Nanobody mutations against a DUF3168 domain-containing protein

Target, a DUF3168 domain-containing protein from Hyphomicrobiales: MSAPSHELVGLATARLRTYAPLTALIGANRVFLRVPDEERPPYVAMGEAVTRRSDVTCRRSTTVDLTVHAYSISSNSLQDVRAIADAVATALHDYPLALPTKRLVTLEHHGERVFYDVDGITGHAVVDFAAIIETP

Starting nanobody, numbered sequentially along the chain: EVQLVESGGGLVQAGGSLRLSCAASGFTFSTANTYWYRQAPGKEREWVAAIDLGGNTYYADSVKGRFTISRDNSKNTVYLQMNSLKPEDTAVYYCNVDPFGAEHFGRSYWGQGTQVTVSS

A model of the two together, with the target as the first chain:
Amino acid sequence: MSAPSHELVGLATARLRTYAPLTALIGANRVFLRVPDEERPPYVAMGEAVTRRSDVTCRRSTTVDLTVHAYSISSNSLQDVRAIADAVATALHDYPLALPTKRLVTLEHHGERVFYDVDGITGHAVVDFAAIIETP
Amino acid sequence: EVQLVESGGGLVQAGGSLRLSCAASGFTFSTANTYWYRQAPGKEREWVAAIDLGGNTYYADSVKGRFTISRDNSKNTVYLQMNSLKPEDTAVYYCNVDPFGAEHFGRSYWGQGTQVTVSS
Repeated sequence: MSAPSHELVGLATARLRTYAPLTALIGANRVFLRVPDEERPPYVAMGEAVTRRSDVTCRRSTTVDLTVHAYSISSNSLQDVRAIADAVATALHDYPLALPTKRLVTLEHHGERVFYDVDGITGHAVVDFAAIIETP
Repeated sequence: EVQLVESGGGLVQAGGSLRLSCAASGFTFSTANTYWYRQAPGKEREWVAAIDLGGNTYYADSVKGRFTISRDNSKNTVYLQMNSLKPEDTAVYYCNVDPFGAEHFGRSYWGQGTQVTVSS
């Protein structure tokens, strides 16, 4: 039986890899669970999925905080990576992922941070989501 | 070791059908997202269809209504049924997996590919 965070990451990954507005920006098969060595932007990397306890009136309920990272190289602005982040947010916000052994109650985009990485040229977005997941 | 073996490719006339298979060893498809990609000569690889670890199916617009992805857990095999084939479907077809089991988590595996050729 998979952990709620694993099911969430799995289904979110498939959603992102098959979401046409995102793949139009970054190309096919460029959403990674583990980024290959020497991979060049643009791409999306699945980030941390942090489980929190929650108070519940039903059998089991878990809150999972999920981050998704976007990277793009642009000489002029962060506009490219903002567009990728917007596509990621749209793909997942309120999207009804059909988890295999759990029930997704909510999945909400909570915001993002956009900045240049330490190299000064790689645009980086961290897109935050919160999910409420019930185990039947 | 993880191995993916595609089969079922061949030469077919336009309007015909083929069924591709991706047989896996070293992991279980029920714990993985599985994708079909294709690559025609001189073109970039493109996504065709997917089935996620929950069994939900996804299709590129160019193949919706003609292709069906399915998974047979008893045979540890994923299929791509291709109907109403067009010359534009000519490509090498690749099976790709995102395993979510602990031993293989985050690794991406690809098969060798199988050629599909659709003649006019």

All structures and binding effects here are predictions, not measurements, and could be mistaken.

1. Asp52Trp replaces a CDR2 residue that lies against the target's Leu11. Predicted affinity is far lower than for the starting design. The variant has no reliable bound pose, possibly because an indole ring is too bulky for the space beside the target helix.

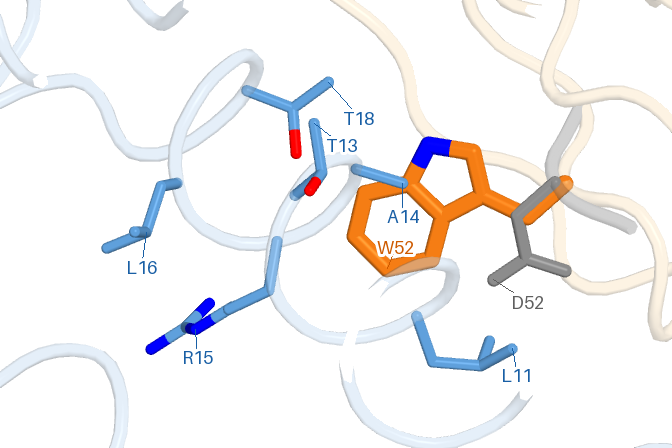
Asp52Trp overlaid on the earlier pose near target Leu11, Ala14 and Arg15, with the old side chain gray, the new one orange and target residues blue. Here and below, any dashes link polar atoms that lie close in one sampled model; a bond that most other predictions lack is treated as absent in the text.

2. Asp52Lys puts a long, positively charged side chain at the same Leu11 contact. The modelled interaction gets much weaker, and the binder's placement is again uncertain. Both replacements are larger than aspartate and lack its negative charge, so either size or charge could be responsible.

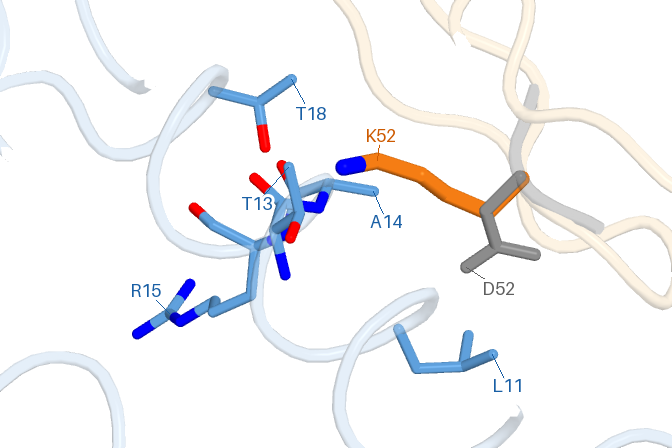
Asp52Lys overlaid on the earlier pose near target Leu11, Ala14 and Arg15.

3. Ala50Gly removes a CDR2 methyl group that only grazes the target's Thr18. This is expected to hurt badly, and no dependable pose emerges. So slight a contact does not explain the loss, though glycine may loosen the strand that supports CDR2.

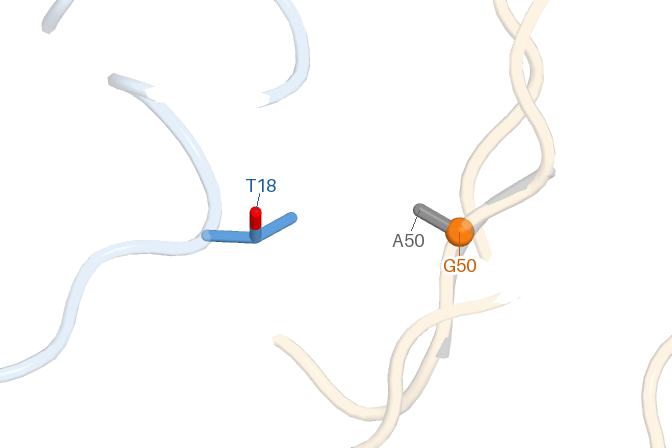
Ala50Gly overlaid on the earlier pose near target Thr18.

4. Phe100Gln changes a CDR3 ring that rests on the target's Val9, Gly10 and Leu33. Predicted affinity is much lower, with no well-defined complex. A polar amide is probably a poor cover for this nonpolar patch, where the absence of a side chain at Gly10 leaves room for a flat ring.

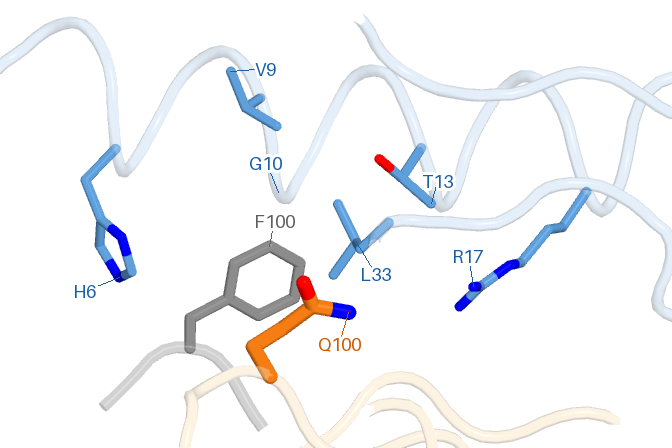
Phe100Gln near target Val9, Gly10 and Leu33.

5. Asp52Asn and Leu53Pro alter neighbors in CDR2, where Asp52 meets the target's Leu11 and Leu53 nestles against Gly10, Leu11 and Pro100. Together they greatly weaken the modelled interaction. The pose is unresolved, and the lost charge cannot be separated from the shorter side chain and constrained backbone of proline.

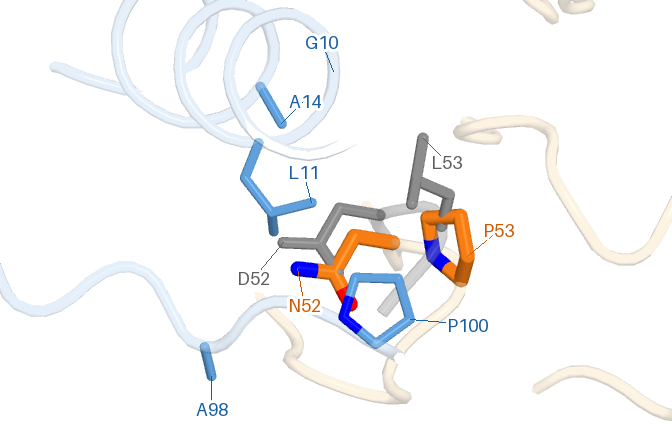
Asp52Asn and Leu53Pro overlaid on the earlier pose near target Gly10, Leu11 and Pro100.

6. Asp98Tyr replaces the CDR3 residue that forms a salt bridge with the target's Arg17. The mutation is expected to hurt severely. No trustworthy pose is found, plausibly because a large neutral ring cannot balance the arginine's charge as a carboxylate does.

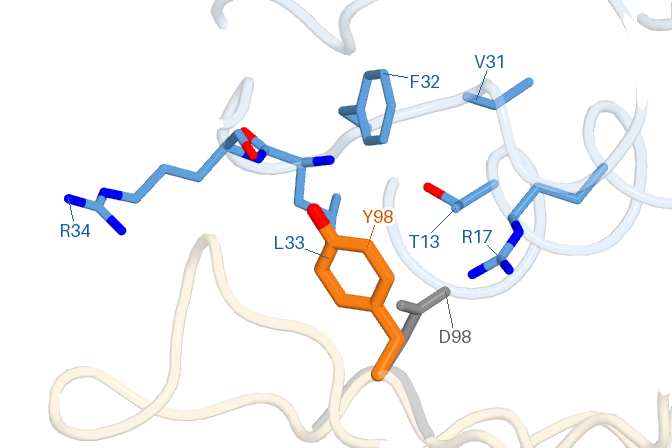
Asp98Tyr overlaid on the earlier pose near target Arg17, Phe32 and Leu33.

7. Asn56Tyr in CDR2 and Asn96Glu in CDR3 change residues that hydrogen-bond to the target's Ala98 backbone and Arg17, respectively. Predicted affinity is far lower. Glu96 forms a salt bridge with Arg17, but Tyr56 loses the backbone bond and only brushes the target's Tyr95. Elsewhere, binder Asn33 reaches Ala14, Tyr37 hydrogen-bonds to Asn29, and Tyr58 meets Arg15. The lost bond or crowding of negative charge near binder Asp98 may outweigh these gains, but neither mutation is isolated.

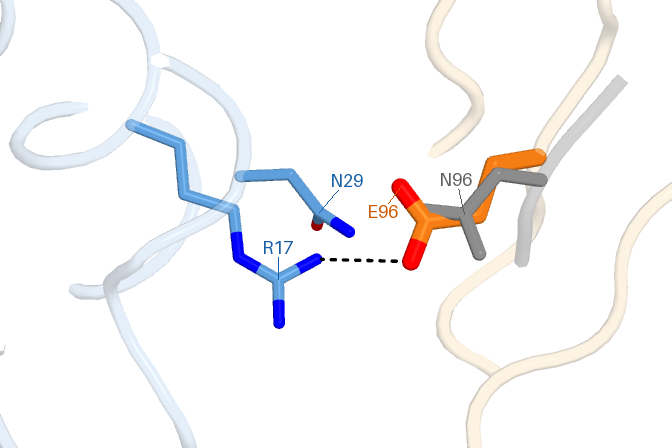
Asn96Glu near target Arg17 and Asn29.

8. Gly101Asp adds a side chain at a CDR3 position with no lasting target contact. The modelled interaction gets stronger, and this variant becomes the best design so far. Asp101 makes no stable contact either, so any reason is indirect, perhaps a less flexible loop next to binder Phe100.

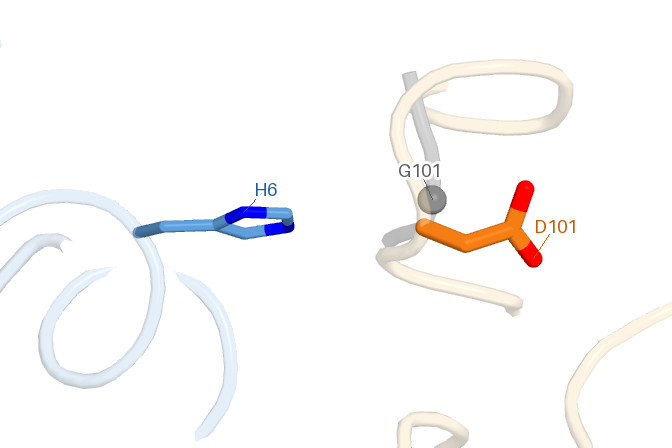
Gly101Asp near target His6.

9. Leu53Ala and Phe100Thr are made on the design carrying Asp101. They shrink the side chains covering the target's Gly10, Leu11 and Pro100 (Leu53) and its Val9, Gly10 and Leu33 (Phe100). Predicted affinity is much lower. Ala53 only skims Leu11 and Pro100, and Thr100 has no persistent contact. New packing of binder Asn33 on Ala14, Asn56 on Ala98 and Tyr58 on Tyr95 apparently cannot replace the lost nonpolar surface, though each mutation's share is unknown.

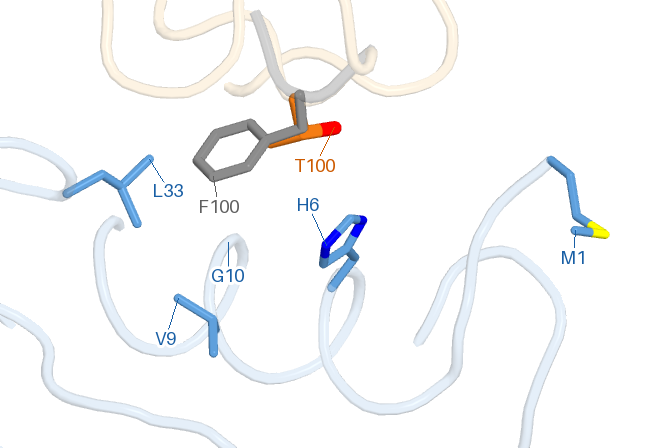
Phe100Thr near target Val9, Gly10 and Leu33.

10. Phe100Val, made alone, puts a small hydrophobic side chain in place of the ring on the target's Val9, Gly10 and Leu33. This is expected to hurt. Val100 makes only glancing contact with His6 and Gly10, while binder Asn33 picks up Ala14. Taken with the glutamine and threonine variants, this suggests that the position needs both size and nonpolar character.

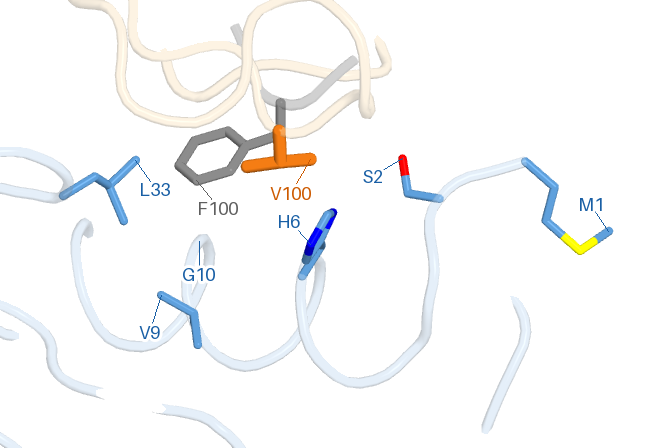
Phe100Val near target His6, Val9, Gly10 and Leu33.

11. Asp98Trp replaces the salt-bridge partner of the target's Arg17 with an indole. The modelled interaction becomes far weaker. Trp98 lies against Arg17, Phe32 and Leu33, and binder Tyr35 and Tyr37 hydrogen-bond to Arg17. As with tyrosine here, the likely lesson is that aromatic bulk is no substitute for a compact negative charge.

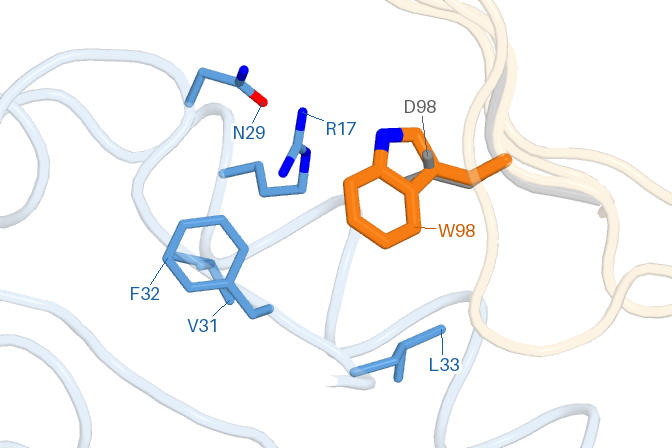
Asp98Trp near target Arg17, Phe32 and Leu33.

12. Phe29Leu changes a CDR1 residue that has no sustained contact with the target. Predicted affinity is higher, so Leu29 joins Asp101 in the best design so far. Leucine also stays clear of the target, and contacts do not explain the gain. This position often packs into the nanobody itself, so it may adjust how CDR1 sits.

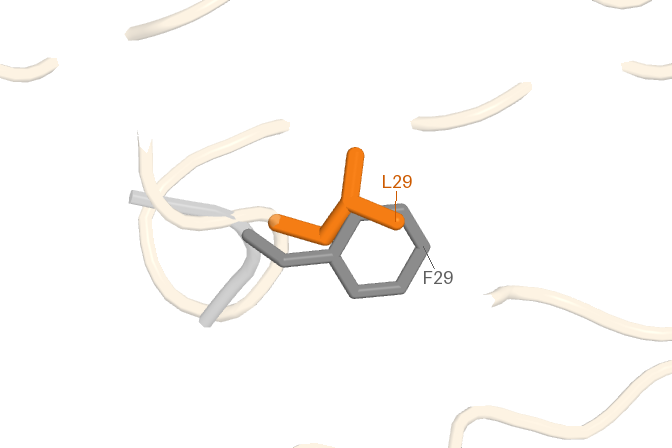
Phe29Leu, with no target residue close enough to be drawn.

13. Leu53Ile and Asn96Trp change the leucine on the target's Gly10, Leu11 and Pro100 and the asparagine bonded to its Arg17. The pair is expected to hurt greatly. Ile53 keeps Leu11 and Pro100 but loses Gly10, and Trp96 lies against Arg17 and Asn29 without the hydrogen bond. Altered branching at 53, bulk at 96 or both could account for the result.

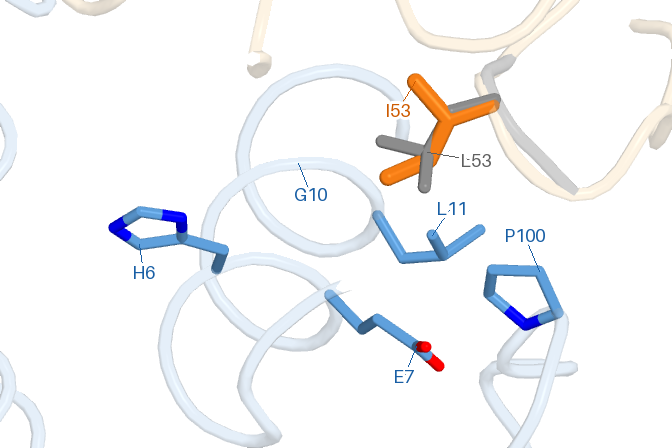
Leu53Ile near target Gly10, Leu11 and Pro100.

14. Tyr35Trp enlarges a CDR1 ring that in the best design so far touches the target's Ala14 and Arg17, while Asn56Asp puts a charge on the residue bonded to the target's Ala98 backbone. Predicted affinity is far lower. Trp35 keeps its partners and adds Thr18, but Asp56 retains only a faint contact with Ala98. Binder Phe105 gains Val9, and Tyr37 loses Ala28. Aspartate cannot donate a hydrogen bond as an amide can, which may explain the lost bond, although crowding by tryptophan could also contribute to the outcome.

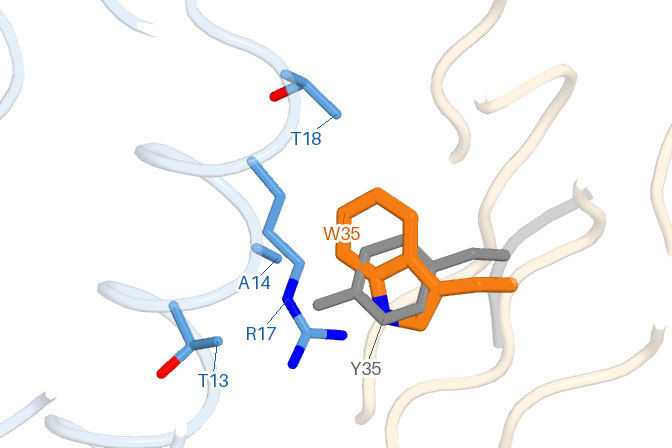
Tyr35Trp near target Ala14, Arg17 and Thr18.

15. Thr28Ser trims a methyl group from a CDR1 residue with no regular target contact. The modelled interaction is essentially unchanged, and the mutation is not carried forward. Serine does not engage the target either, as might be expected of a conservative change away from the interface.

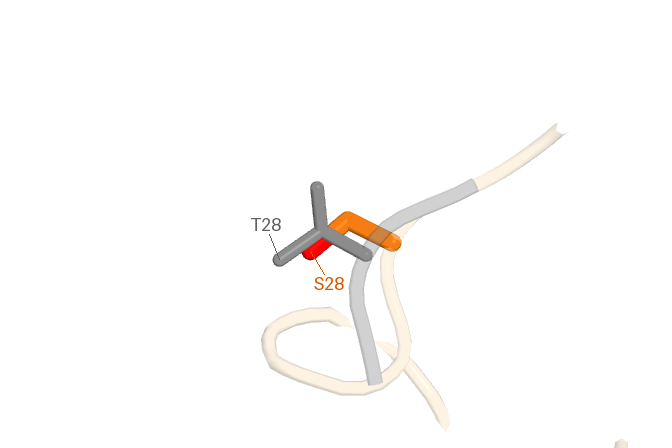
Thr28Ser, with no target residue close enough to be drawn.

16. Pro99Ile and Arg107Glu change CDR3 residues that have no consistent contact with the target. Together they are expected to help, and both are kept. Ile99 still makes no stable contact, while Glu107 lightly touches the target's Arg34. Binder Phe105 gains Val9, as Tyr35 loses Ala14 and Tyr37 loses Ala28. Reversing the charge near Arg34 may ease repulsion, and removing proline may let the loop settle differently, but neither can be credited alone.

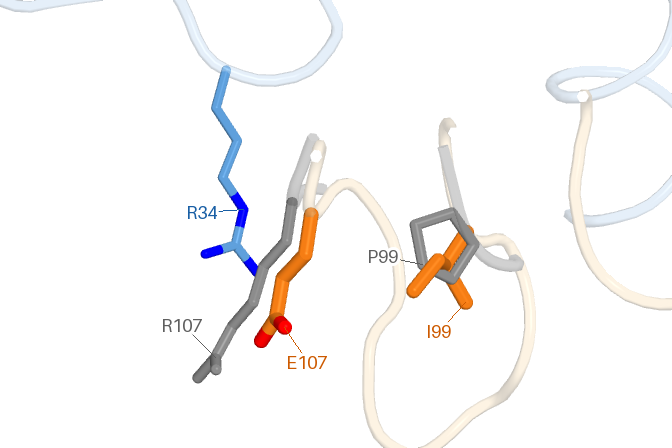
Pro99Ile and Arg107Glu near target Arg34.

The best design overall carries Phe29Leu, Pro99Ile, Gly101Asp and Arg107Glu. Its predicted affinity is far higher than that of the starting design, and its interface is modelled with confidence.

Final nanobody: EVQLVESGGGLVQAGGSLRLSCAASGFTLSTANTYWYRQAPGKEREWVAAIDLGGNTYYADSVKGRFTISRDNSKNTVYLQMNSLKPEDTAVYYCNVDIFDAEHFGESYWGQGTQVTVSS

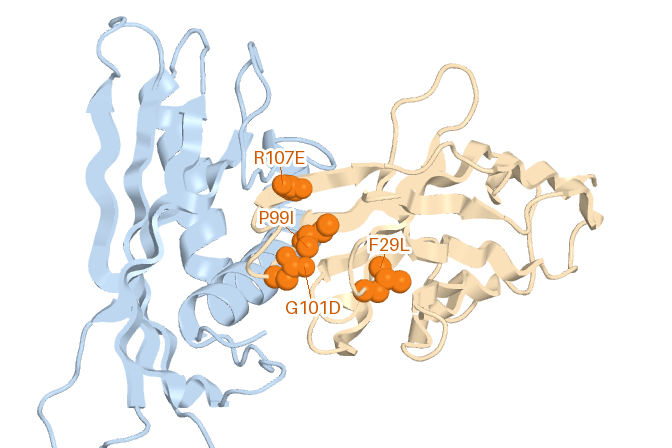
The final complex, with the target pale blue, the binder pale orange and side chains that differ from the start shown as orange spheres.

The predictions favor a binder that covers the target's helical face from His6 to Thr18 and reaches the adjoining loops. Target Arg17 is the polar center, met by a salt bridge from binder Asp98, hydrogen bonds from Tyr37 and Asn96, and the ring of Tyr35. Nonpolar coverage comes from a large aromatic at binder position 100 over Val9, Gly10 and Leu33, and from leucine at 53 over Gly10, Leu11 and Pro100. Binder Asn33 and Asn56 bond to the target backbone at Gly10 and Ala98, and Phe105 rests on His6 and Val9 while its backbone bonds to Arg34. Binder Trp47 and Tyr58 cover Thr18, and Trp110 meets Asn29.

The models argue against aromatics at binder position 98, smaller or polar residues at 100, tryptophan or lysine in place of Asp52, and glycine in place of Ala50. Keeping Tyr35, Leu53, Asn56 and Asn96 also looks preferable, though they are changed only in pairs. The predicted gains come from preserving this core and tuning loop positions with little or no direct target contact.